# Designing a nanobody against a HicB-like antitoxin

The target was the bacterial HicB-like antitoxin of toxin-antitoxin system domain-containing protein.

Target sequence: MKIFNYNIFLRPEPEGGYTVFVPSLPGCITYGKDIAEAREMAKDAIGAYLHVLKKEGKSIPTDDQSIVASVQIKSYRGRQEQHQRVYA

Starting nanobody, numbered sequentially along the chain: QVQLVESGGGLVQAGDSLRLSCAASGLTSSTLALGWFRQAPGREREFVASIDLIVGATYGTDSVKGRFAISRDNAKNTMYLQMNSLKPEDTAVYYCAAWTRVTSTSLYRYWGQGTQVTVSS

The predicted pose of the binder on its target:
């Protein structure tokens, strides 16, 4: 049995629950009322997506070699409109 | 901008069928999926089903699997929800939704105004 890994994004929604999307599988979007359901819905949706790809003989993307990283960006407030006054 | 207009709701008896339509306009190549949610009075809005606009796969919740089928007519930019074997607990306002990619990891979700489905026992 071959195991494929997919990164999923869970976006909390104002009405509650999470939109689930799979960036490496465009259009693979579903929803769960909590994180546990969102994970199960993601597995089902990914399975359905991969089934269509296999049926049509298309290549199967995977996130096995993907790296997830975060960077921090300072938010600079209050002086941005004036920074280029001398410049321009 | 994406605009979504639902139709096809109404009052029916338990066991009946209904077909909901969602007319979509303003779809772009960044629109990745369409779907249906529903909201019963006093409850949170819940996901029903979605259809992938890239590969055409469909996804639905366990509570409606086997009874509801989502489909799409590409020529008309119209999505459908075929609802069979309706139960009183399917009574809700049904909302069409669309997801448009903003970045590789972010989406914007559009809503229709909803259509009422009432299933009497």
């Amino acid at each position: 049995m071959k195991i494929f890994n997919y990164n999923i994004f869970l976006r909390p929604e104002p009405e509650g629950g999470y939109t689930v999307f799979v960036p490496s599988l465009p259009g693979c979007i579903t929803y769960g009322k909590d994180i546990a359901e969102a994970r199960e819905m993601a597995k089902d949706a990914i399975g359905a997506y991969l089934h269509v790809l296999k049926k049509e003989g298309k290549s199967i993307p995977t996130d096995d070699q993907s790296i997830v990283a975060s960077v921090q960006i300072k938010s600079y407030r209050g002086r941005q409109e004036q920074h280029q006054r001398v410049y321009a | 901008q994406v605009q979504l207009v639902e139709s096809g709701g109404g009052l029916v008896q338990a066991g009946d069928s209904l077909r909901l339509s969602c007319a979509a306009s303003g779809l772009t190549s960044s629109t990745l999926a369409l779907g249906w949610f529903r909201q019963a009075p006093g409850r949170e809005r819940e996901f029903v089903a979605s259809i992938d606009l890239i590969v055409g796969a469909t996804y639905g919740t366990d509570s409606v699997k086997g009874r509801f089928a989502i489909s799409r007519d590409n020529a008309k930019n119209t999505m459908y929800l075929q609802m069979n074997s309706l139960k009183p607990e399917d009574t809700a306002v049904y909302y069409c939704a669309a997801w448009t990619r903003v970045t590789s990891t972010s989406l914007y979700r559009y809503w229709g105004q909803g259509t009422q489905v009432t299933v009497s026992s």

All structures and binding effects described here were computed, and none was measured.

## Trial 1: Y59N/S106D

Y59N/S106D was predicted to strengthen binding. In the binder's CDR2, Y59 had rested against target C28, A45 and A48. The smaller, polar N59 kept A45 and hydrogen-bonded to T30 on a target strand and D44 on the helix. In CDR3, S106 had only brushed target F21, whereas D106 formed a salt bridge with target R11. Either swap could explain the gain, and both were carried forward into the parent sequence, the best design so far.

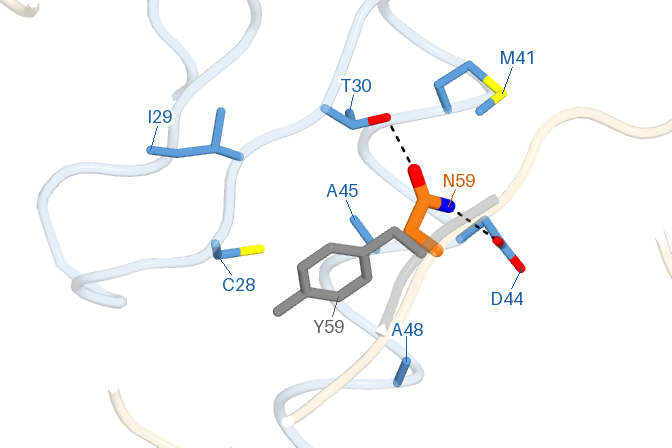
Y59N beside target T30, D44 and A45, with the old side chain gray, the new one orange and target residues blue. In every panel, a dashed line is a polar contact in that particular model; only those that persist from model to model count as bonds in the text.

## Trial 2: N59T/R109H

With N59T/R109H, predicted binding was reduced. Binder T59 still touched target A45 but lost the hydrogen bonds to T30 and D44. In CDR3, R109 had formed salt bridges with target E13 and E15, while the shorter, mostly neutral histidine only grazed E13. Both swaps removed polar partnerships, and neither was kept.

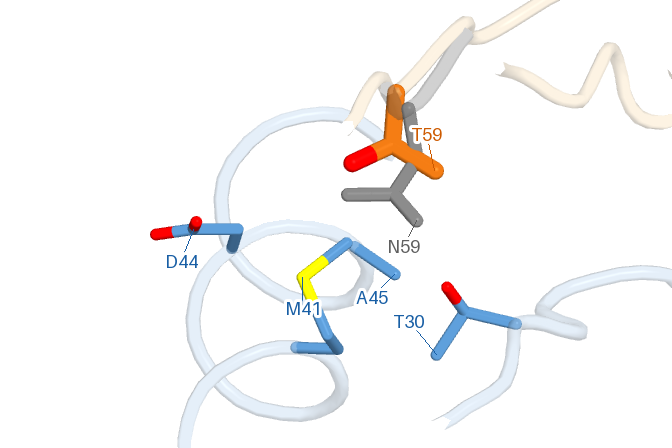
N59T near target T30, M41, D44 and A45.

## Trial 3: N59H/S104E

The calculation favored N59H/S104E. Binder H59 preserved the hydrogen bonds to target T30 and D44, and its ring touched M41 as well as A45. Position 104 in CDR3 only skimmed target F21 as either serine or glutamate. Histidine's mix of polar atoms and flat surface offered the more visible explanation, though it was not tested alone. Both swaps joined the parent sequence.

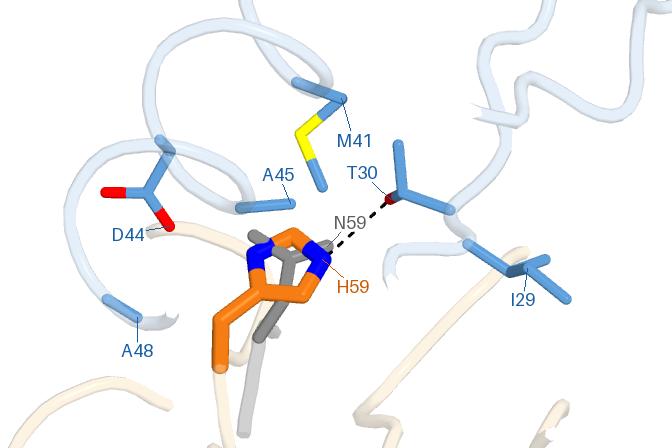
N59H with target T30, M41, D44 and A45.

## Trial 4: H59N/T105L

H59N/T105L left predicted binding about unchanged. Returning binder position 59 to asparagine retained the hydrogen bonds but gave up target M41. In CDR3, L105 kept threonine's contact with target F9 and also reached P23. A small loss and a small gain may have cancelled, and the parent sequence stayed as it was.

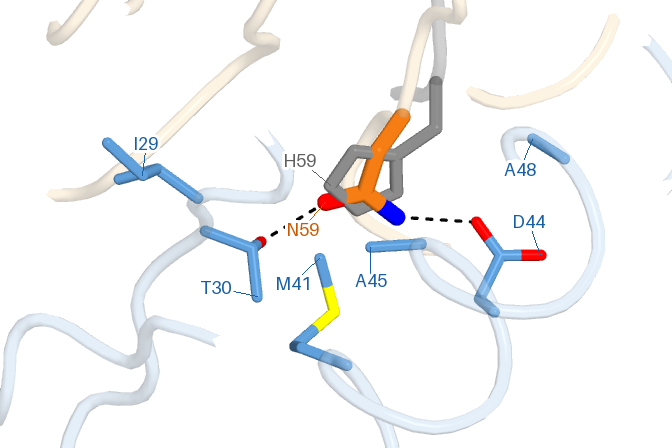
H59N among target T30, M41, D44 and A45.

## Trial 5: L32F/V55T

The L32F/V55T variant was expected to be a much weaker binder. In CDR1, F32 added target G27 to leucine's contact with I29. In CDR2, T55 met target Y49 and V52 just as valine had. The contacts did not explain so large a drop, although a hydroxyl on this hydrophobic helix patch or a bulky ring at 32 could have been costly. The pair was discarded.

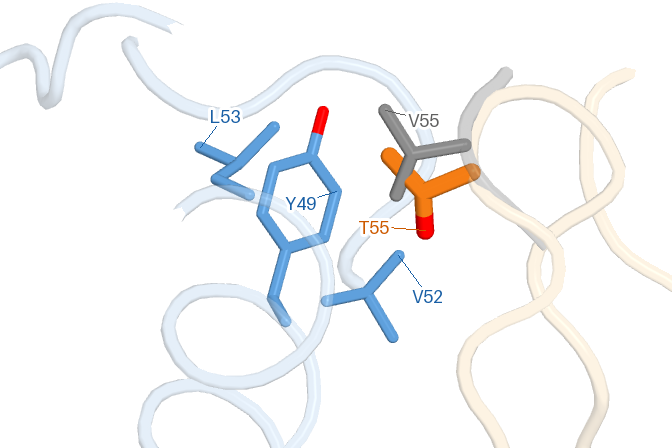
V55T facing target Y49, V52 and L53.

## Trial 6: D52S/H59Y/T105L/D106G

Under D52S/H59Y/T105L/D106G, the modelled interface deteriorated sharply. In CDR2, S52 kept target G27 but lost Y49, and Y59 traded histidine's hydrogen bonds for its original nonpolar contacts. Binder G106 could not form the salt bridge to target R11. L105 reached target F21 and P23 in addition to F9, but this apparently could not offset the lost polar interactions. None of the swaps was kept.

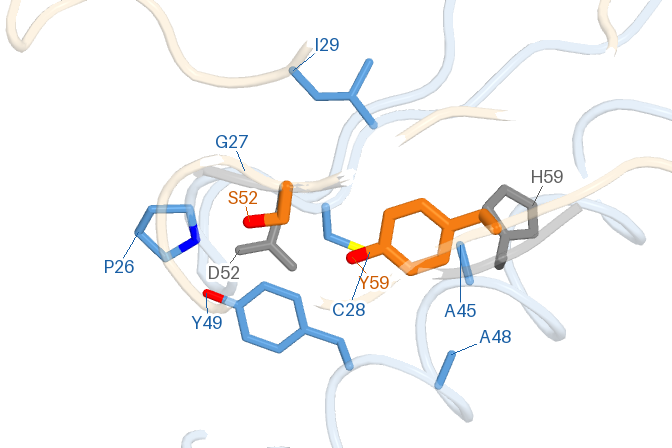
H59Y and D52S near target G27, C28, A45, A48 and Y49.

## Trial 7: D52N/V55I/T105L/Y108R

Predicted binding improved with D52N/V55I/T105L/Y108R. Binder D52 had lain against target G27 and Y49. N52 gave up Y49 but hydrogen-bonded to the backbone of P26 and G27, plausibly because an amide can donate to carbonyls where a carboxylate cannot.

Binder I55 presented a larger hydrophobic side chain to target Y49 and V52, and L105 again added P23. Position 108 in CDR3 had no lasting target contact before or after. The credit could not be divided, and all four swaps entered the parent sequence.

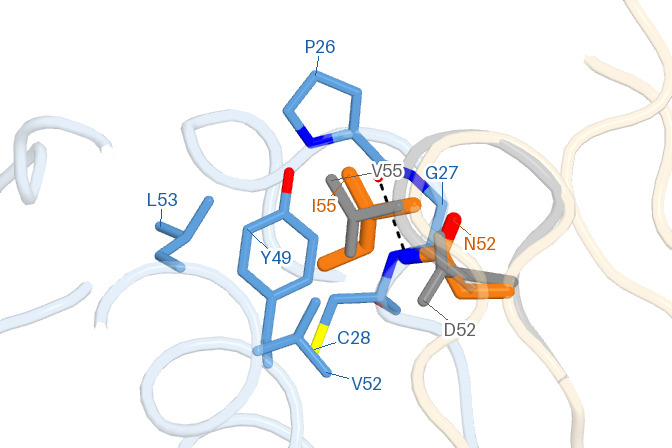
D52N and V55I beside target P26, G27, Y49 and V52.

## Trial 8: S50F/I55V/D106K/L107K

S50F/I55V/D106K/L107K was strongly disfavored by the calculation and was dropped. No reliable complex emerged, so only the old contacts could guide an explanation. Binder S50 in CDR2 had hydrogen-bonded to the backbone of target I29, which a phenylalanine side chain cannot do, and I55V trimmed a hydrophobic contact. The lysines probably brought positive charge near target R11, replacing both the D106 salt bridge and the leucine that had covered target F21 and I29.

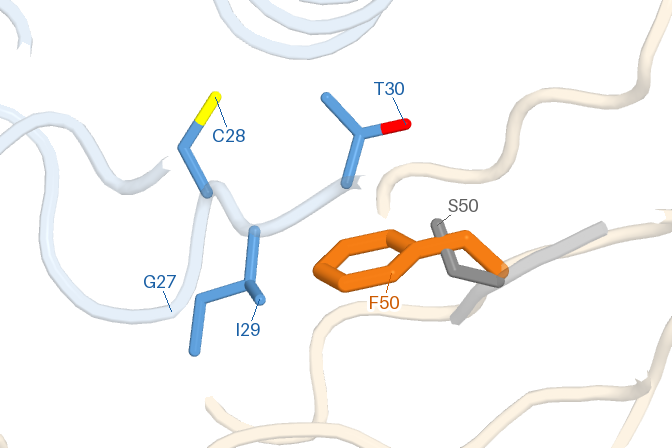
S50F near target G27, C28, I29 and T30, with the variant laid onto the earlier design's pose.

## Trial 9: T58P/T103S

T58P/T103S was predicted to weaken binding and was not kept. Position 58 in CDR2 only grazed target A48 as either residue, and position 103 in CDR3 had no stable target contact. The contacts left the result unexplained, though proline may have strained the binder's backbone next to H59.

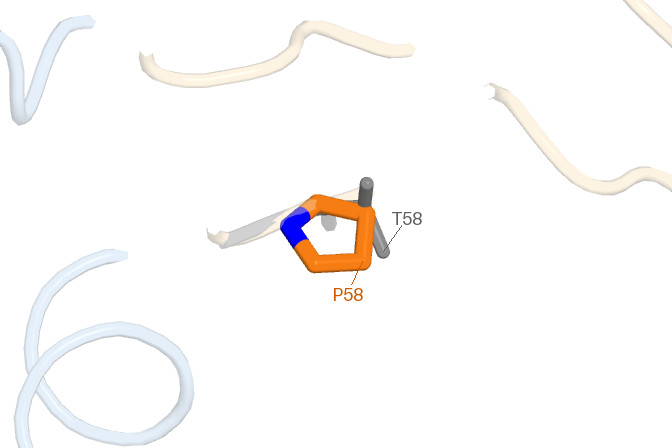
T58P, with no target residue close enough to be drawn.

## Trial 10: I55P/R109T

Predicted binding fell steeply with I55P/R109T. Binder P55 still met target Y49 and V52 and added L53, but neighboring N52 and I54 lost their hold on target P26, suggesting a distorted CDR2. Binder T109 hydrogen-bonded to target E13, yet had no charge to replace arginine's salt bridges with E13 and E15. The parent sequence was retained.

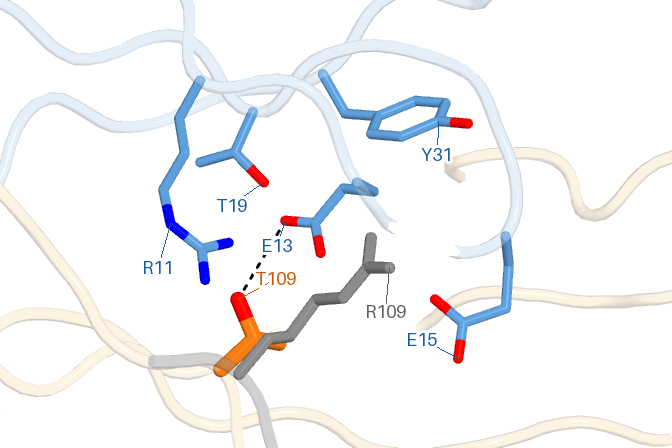
R109T near target R11, E13 and E15.

## Trial 11: A57Y/T58L

A57Y/T58L made the modelled interface much worse and was set aside. In CDR2, A57 had sat lightly against target A48, Y49 and V52. Y57 pressed on D44, A45 and A48, while L58 made no steady contact. Meanwhile, binder S50 and N52 lost their hydrogen bonds to the backbone of target I29 and P26, respectively. The large ring may have wedged CDR2 away from those partners.

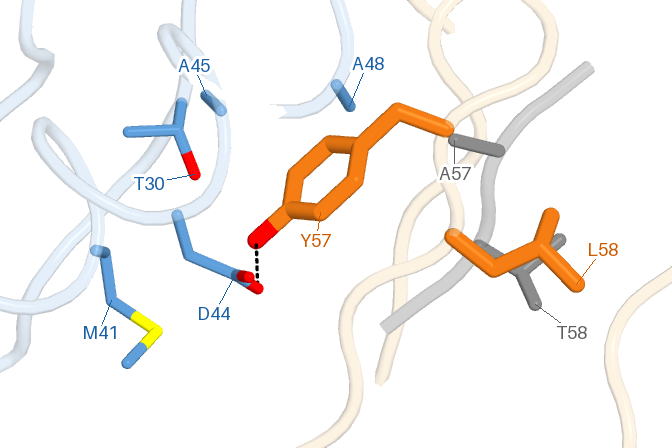
A57Y and T58L near target D44, A45 and A48, with the old binder laid onto the new pose.

## Trial 12: A57W/H59F

A57W/H59F was expected to give a far weaker binder, and no trustworthy binding arrangement was found. Tryptophan probably crowded the target helix where binder A57 had fitted. Phenylalanine kept a ring at binder position 59 but lacked the nitrogens that had bonded to target T30 and D44. Neither swap was carried forward.

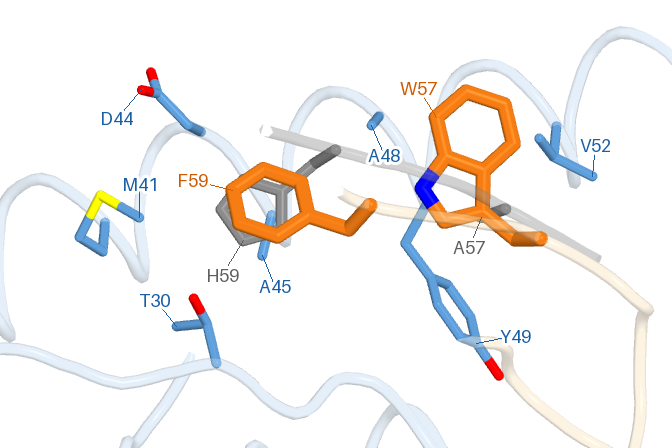
H59F and A57W with target T30, D44, A45, A48 and Y49.

## Trial 13: A33I/A57L/L105Q/D106M

The calculation heavily disfavored A33I/A57L/L105Q/D106M, which yielded no dependable complex and was dropped. The binder's small A33 in CDR1 had touched target I29, and A57 had lain near the helix, so enlarging either risked crowding. Q105 put a polar group where leucine had met target F9 and P23, and M106 removed the charge paired with R11. No single cause could be isolated.

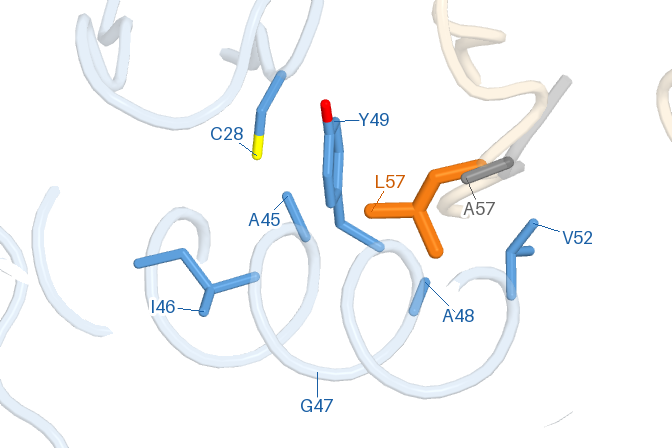
A57L near target A45, A48, Y49 and V52, with the variant laid onto the earlier design's pose.

## Trial 14: A57V/H59R

A57V/H59R was predicted to weaken binding greatly, again without a credible complex. Arginine at binder position 59 might in principle pair with target D44, but it may have been too long for histidine's niche among T30, M41, D44 and A45. Even valine may have been too bulky at 57. The parent sequence stood.

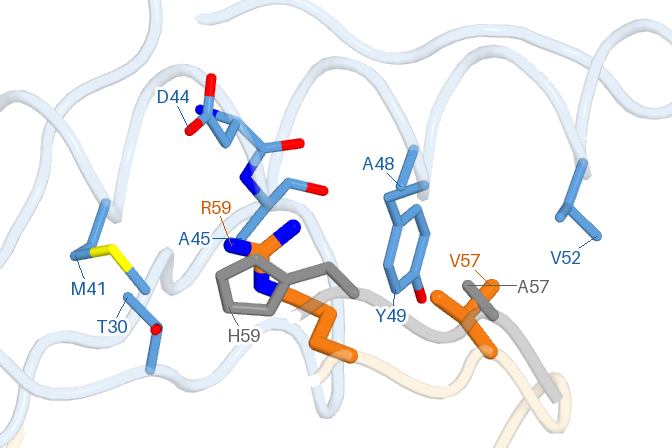
H59R and A57V around target T30, M41, D44, A45 and A48.

## Trial 15: L32E/N52P

Predicted binding was essentially unchanged by L32E/N52P. Binder E32 exchanged leucine's contact with target I29 for a hydrogen bond to the G27 backbone. Binder P52 lost asparagine's hydrogen bonds but nestled against target G27 and Y49. The N52 bonds therefore seemed replaceable, at least in this combination. The swaps were not adopted.

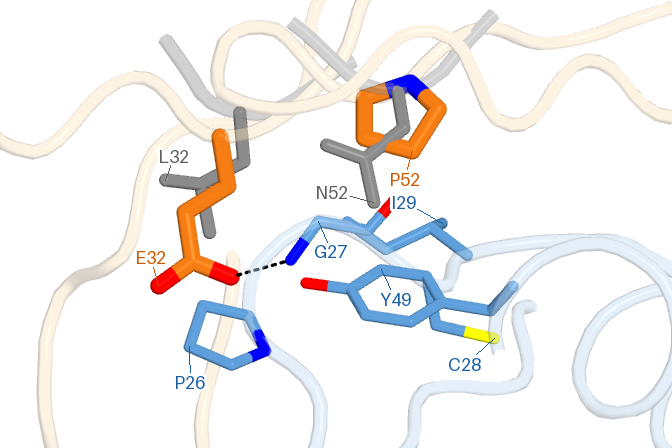
N52P and L32E beside target P26, G27, I29 and Y49.

## Trial 16: S50M/I54L/L105R/L107D

With S50M/I54L/L105R/L107D, the modelled interface deteriorated severely and the binder shifted position. In CDR3, neither R105 nor D107 held a target contact, whereas the leucines had covered target F9, P23, F21 and I29. Charged side chains probably suited this hydrophobic surface poorly. Binder M50 touched target I29 and T30 but lost serine's hydrogen bond, while L54 kept isoleucine's contact with P26. All were discarded.

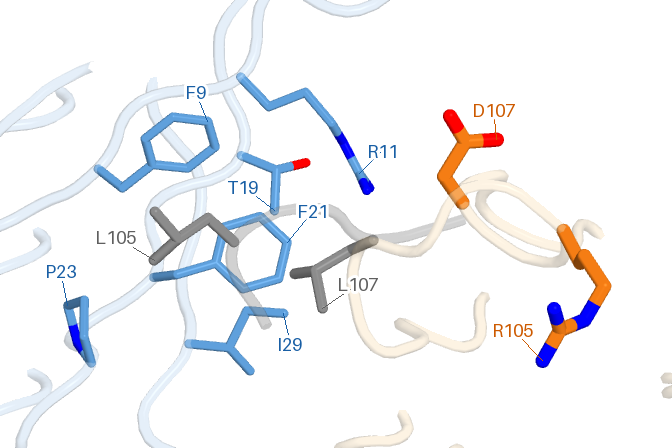
L107D and L105R near target F9, R11, F21, P23 and I29.

## Trial 17: A33M/I55M/L107W/R109T

Predicted binding was greatly reduced by A33M/I55M/L107W/R109T, which gave no convincing complex and was not kept. Binder A33 and L107 had both touched target I29, so enlarging them together may have overfilled that space. M55 replaced a branched side chain with a flexible one, and T109 again removed the charge facing target E13 and E15.

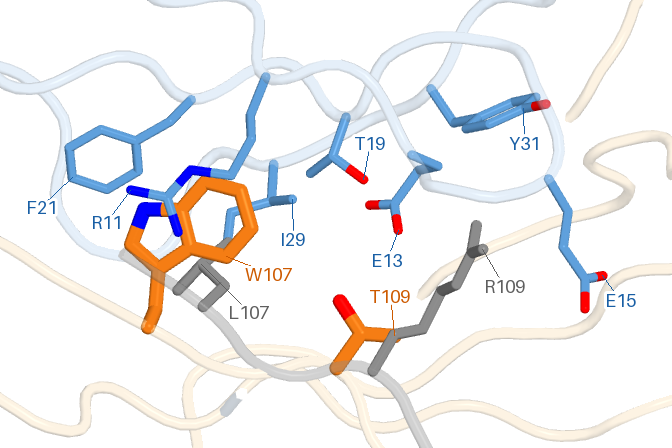
L107W and R109T with target E13, E15, F21 and I29.

## Trial 18: I55R/L107D

The I55R/L107D variant was expected to be a much weaker binder and was rejected. Binder R55 kept target Y49, reached L53 and formed a salt bridge with E56, but it left V52 and approached the like-charged K58. Binder D107 lost leucine's contacts with target F21 and I29 and its backbone hydrogen bond to R11. Neighboring L105 also came away from the target, suggesting that L107 helped seat this stretch of CDR3.

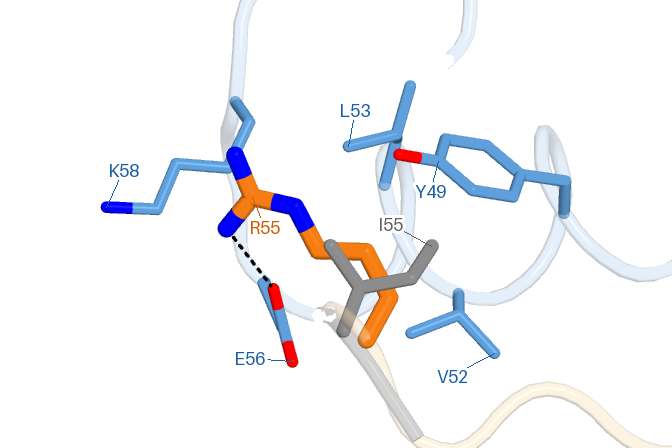
I55R among target Y49, V52, L53, E56 and K58.

## Trial 19: I54N/I55W

I54N/I55W was strongly disfavored by the calculation. Binder N54 replaced a nonpolar contact with target P26 by hydrogen bonds to its backbone and to Y49. Binder W55 also bonded to Y49 and spread over L53, E56 and K58, but lost V52. Binder N52 lost its bonds to target P26 and G27, so the new contacts apparently came at the expense of the loop's existing fit. Neither swap was kept.

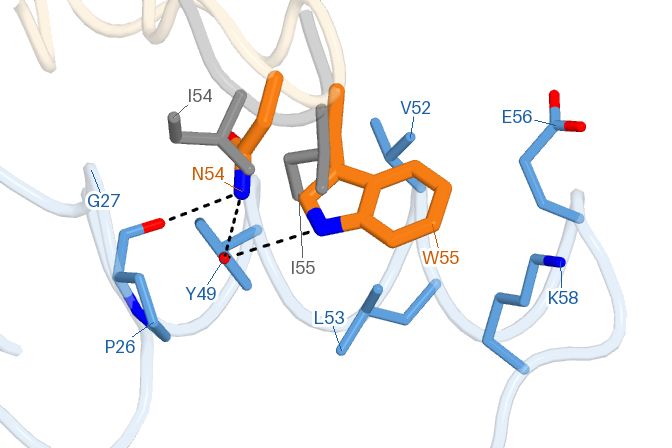
I55W and I54N near target P26, G27, Y49, V52 and E56.

## The final design

The best design came from trial 7 and differed from the start by D52N/V55I/Y59H/S104E/T105L/S106D/Y108R. It was expected to be a much stronger binder than the starting nanobody, and its interface was modelled with confidence.

Final sequence: QVQLVESGGGLVQAGDSLRLSCAASGLTSSTLALGWFRQAPGREREFVASINLIIGATHGTDSVKGRFAISRDNAKNTMYLQMNSLKPEDTAVYYCAAWTRVTELDLRRYWGQGTQVTVSS

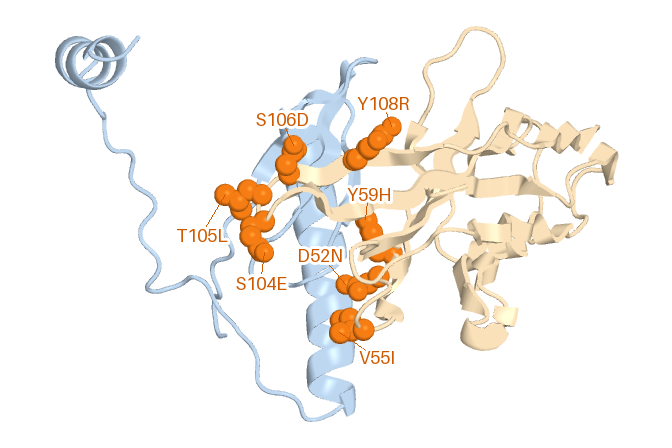
The final complex, with the target pale blue, the binder pale orange and side chains that differ from the start as orange spheres.

## What the target wants from a binder

Every trial combined swaps, so the preferences at single positions remain inferences.

In CDR3, the predictions favored leucine at 107 against target F21 and I29, and accommodated another at 105 against F9 and P23. They also favored complementary charges nearby, with D106 facing target R11 and R109 facing E13 and E15.

In CDR2, they favored a compact hydrogen-bonding residue at 59, histidine or asparagine, spanning target T30 and D44. Branched hydrophobic residues suited 54 and 55, against target P26 and the Y49 and V52 patch. Small residues suited 50, where serine bonded to the target I29 backbone, and 57, beside the helix. Position 52 accepted asparagine, or proline together with E32.

The untouched binder residues F37, F47, K65 and W99 completed the modelled interface, meeting target Y31, M41, D44, T19 and I29.

The predictions disfavored designs that enlarged binder positions 33, 50 or 57, put charge at 55, 105 or 107, or removed the salt bridges at 106 and 109. Extra contacts from a larger side chain were generally a poor trade when neighboring hydrogen bonds were lost.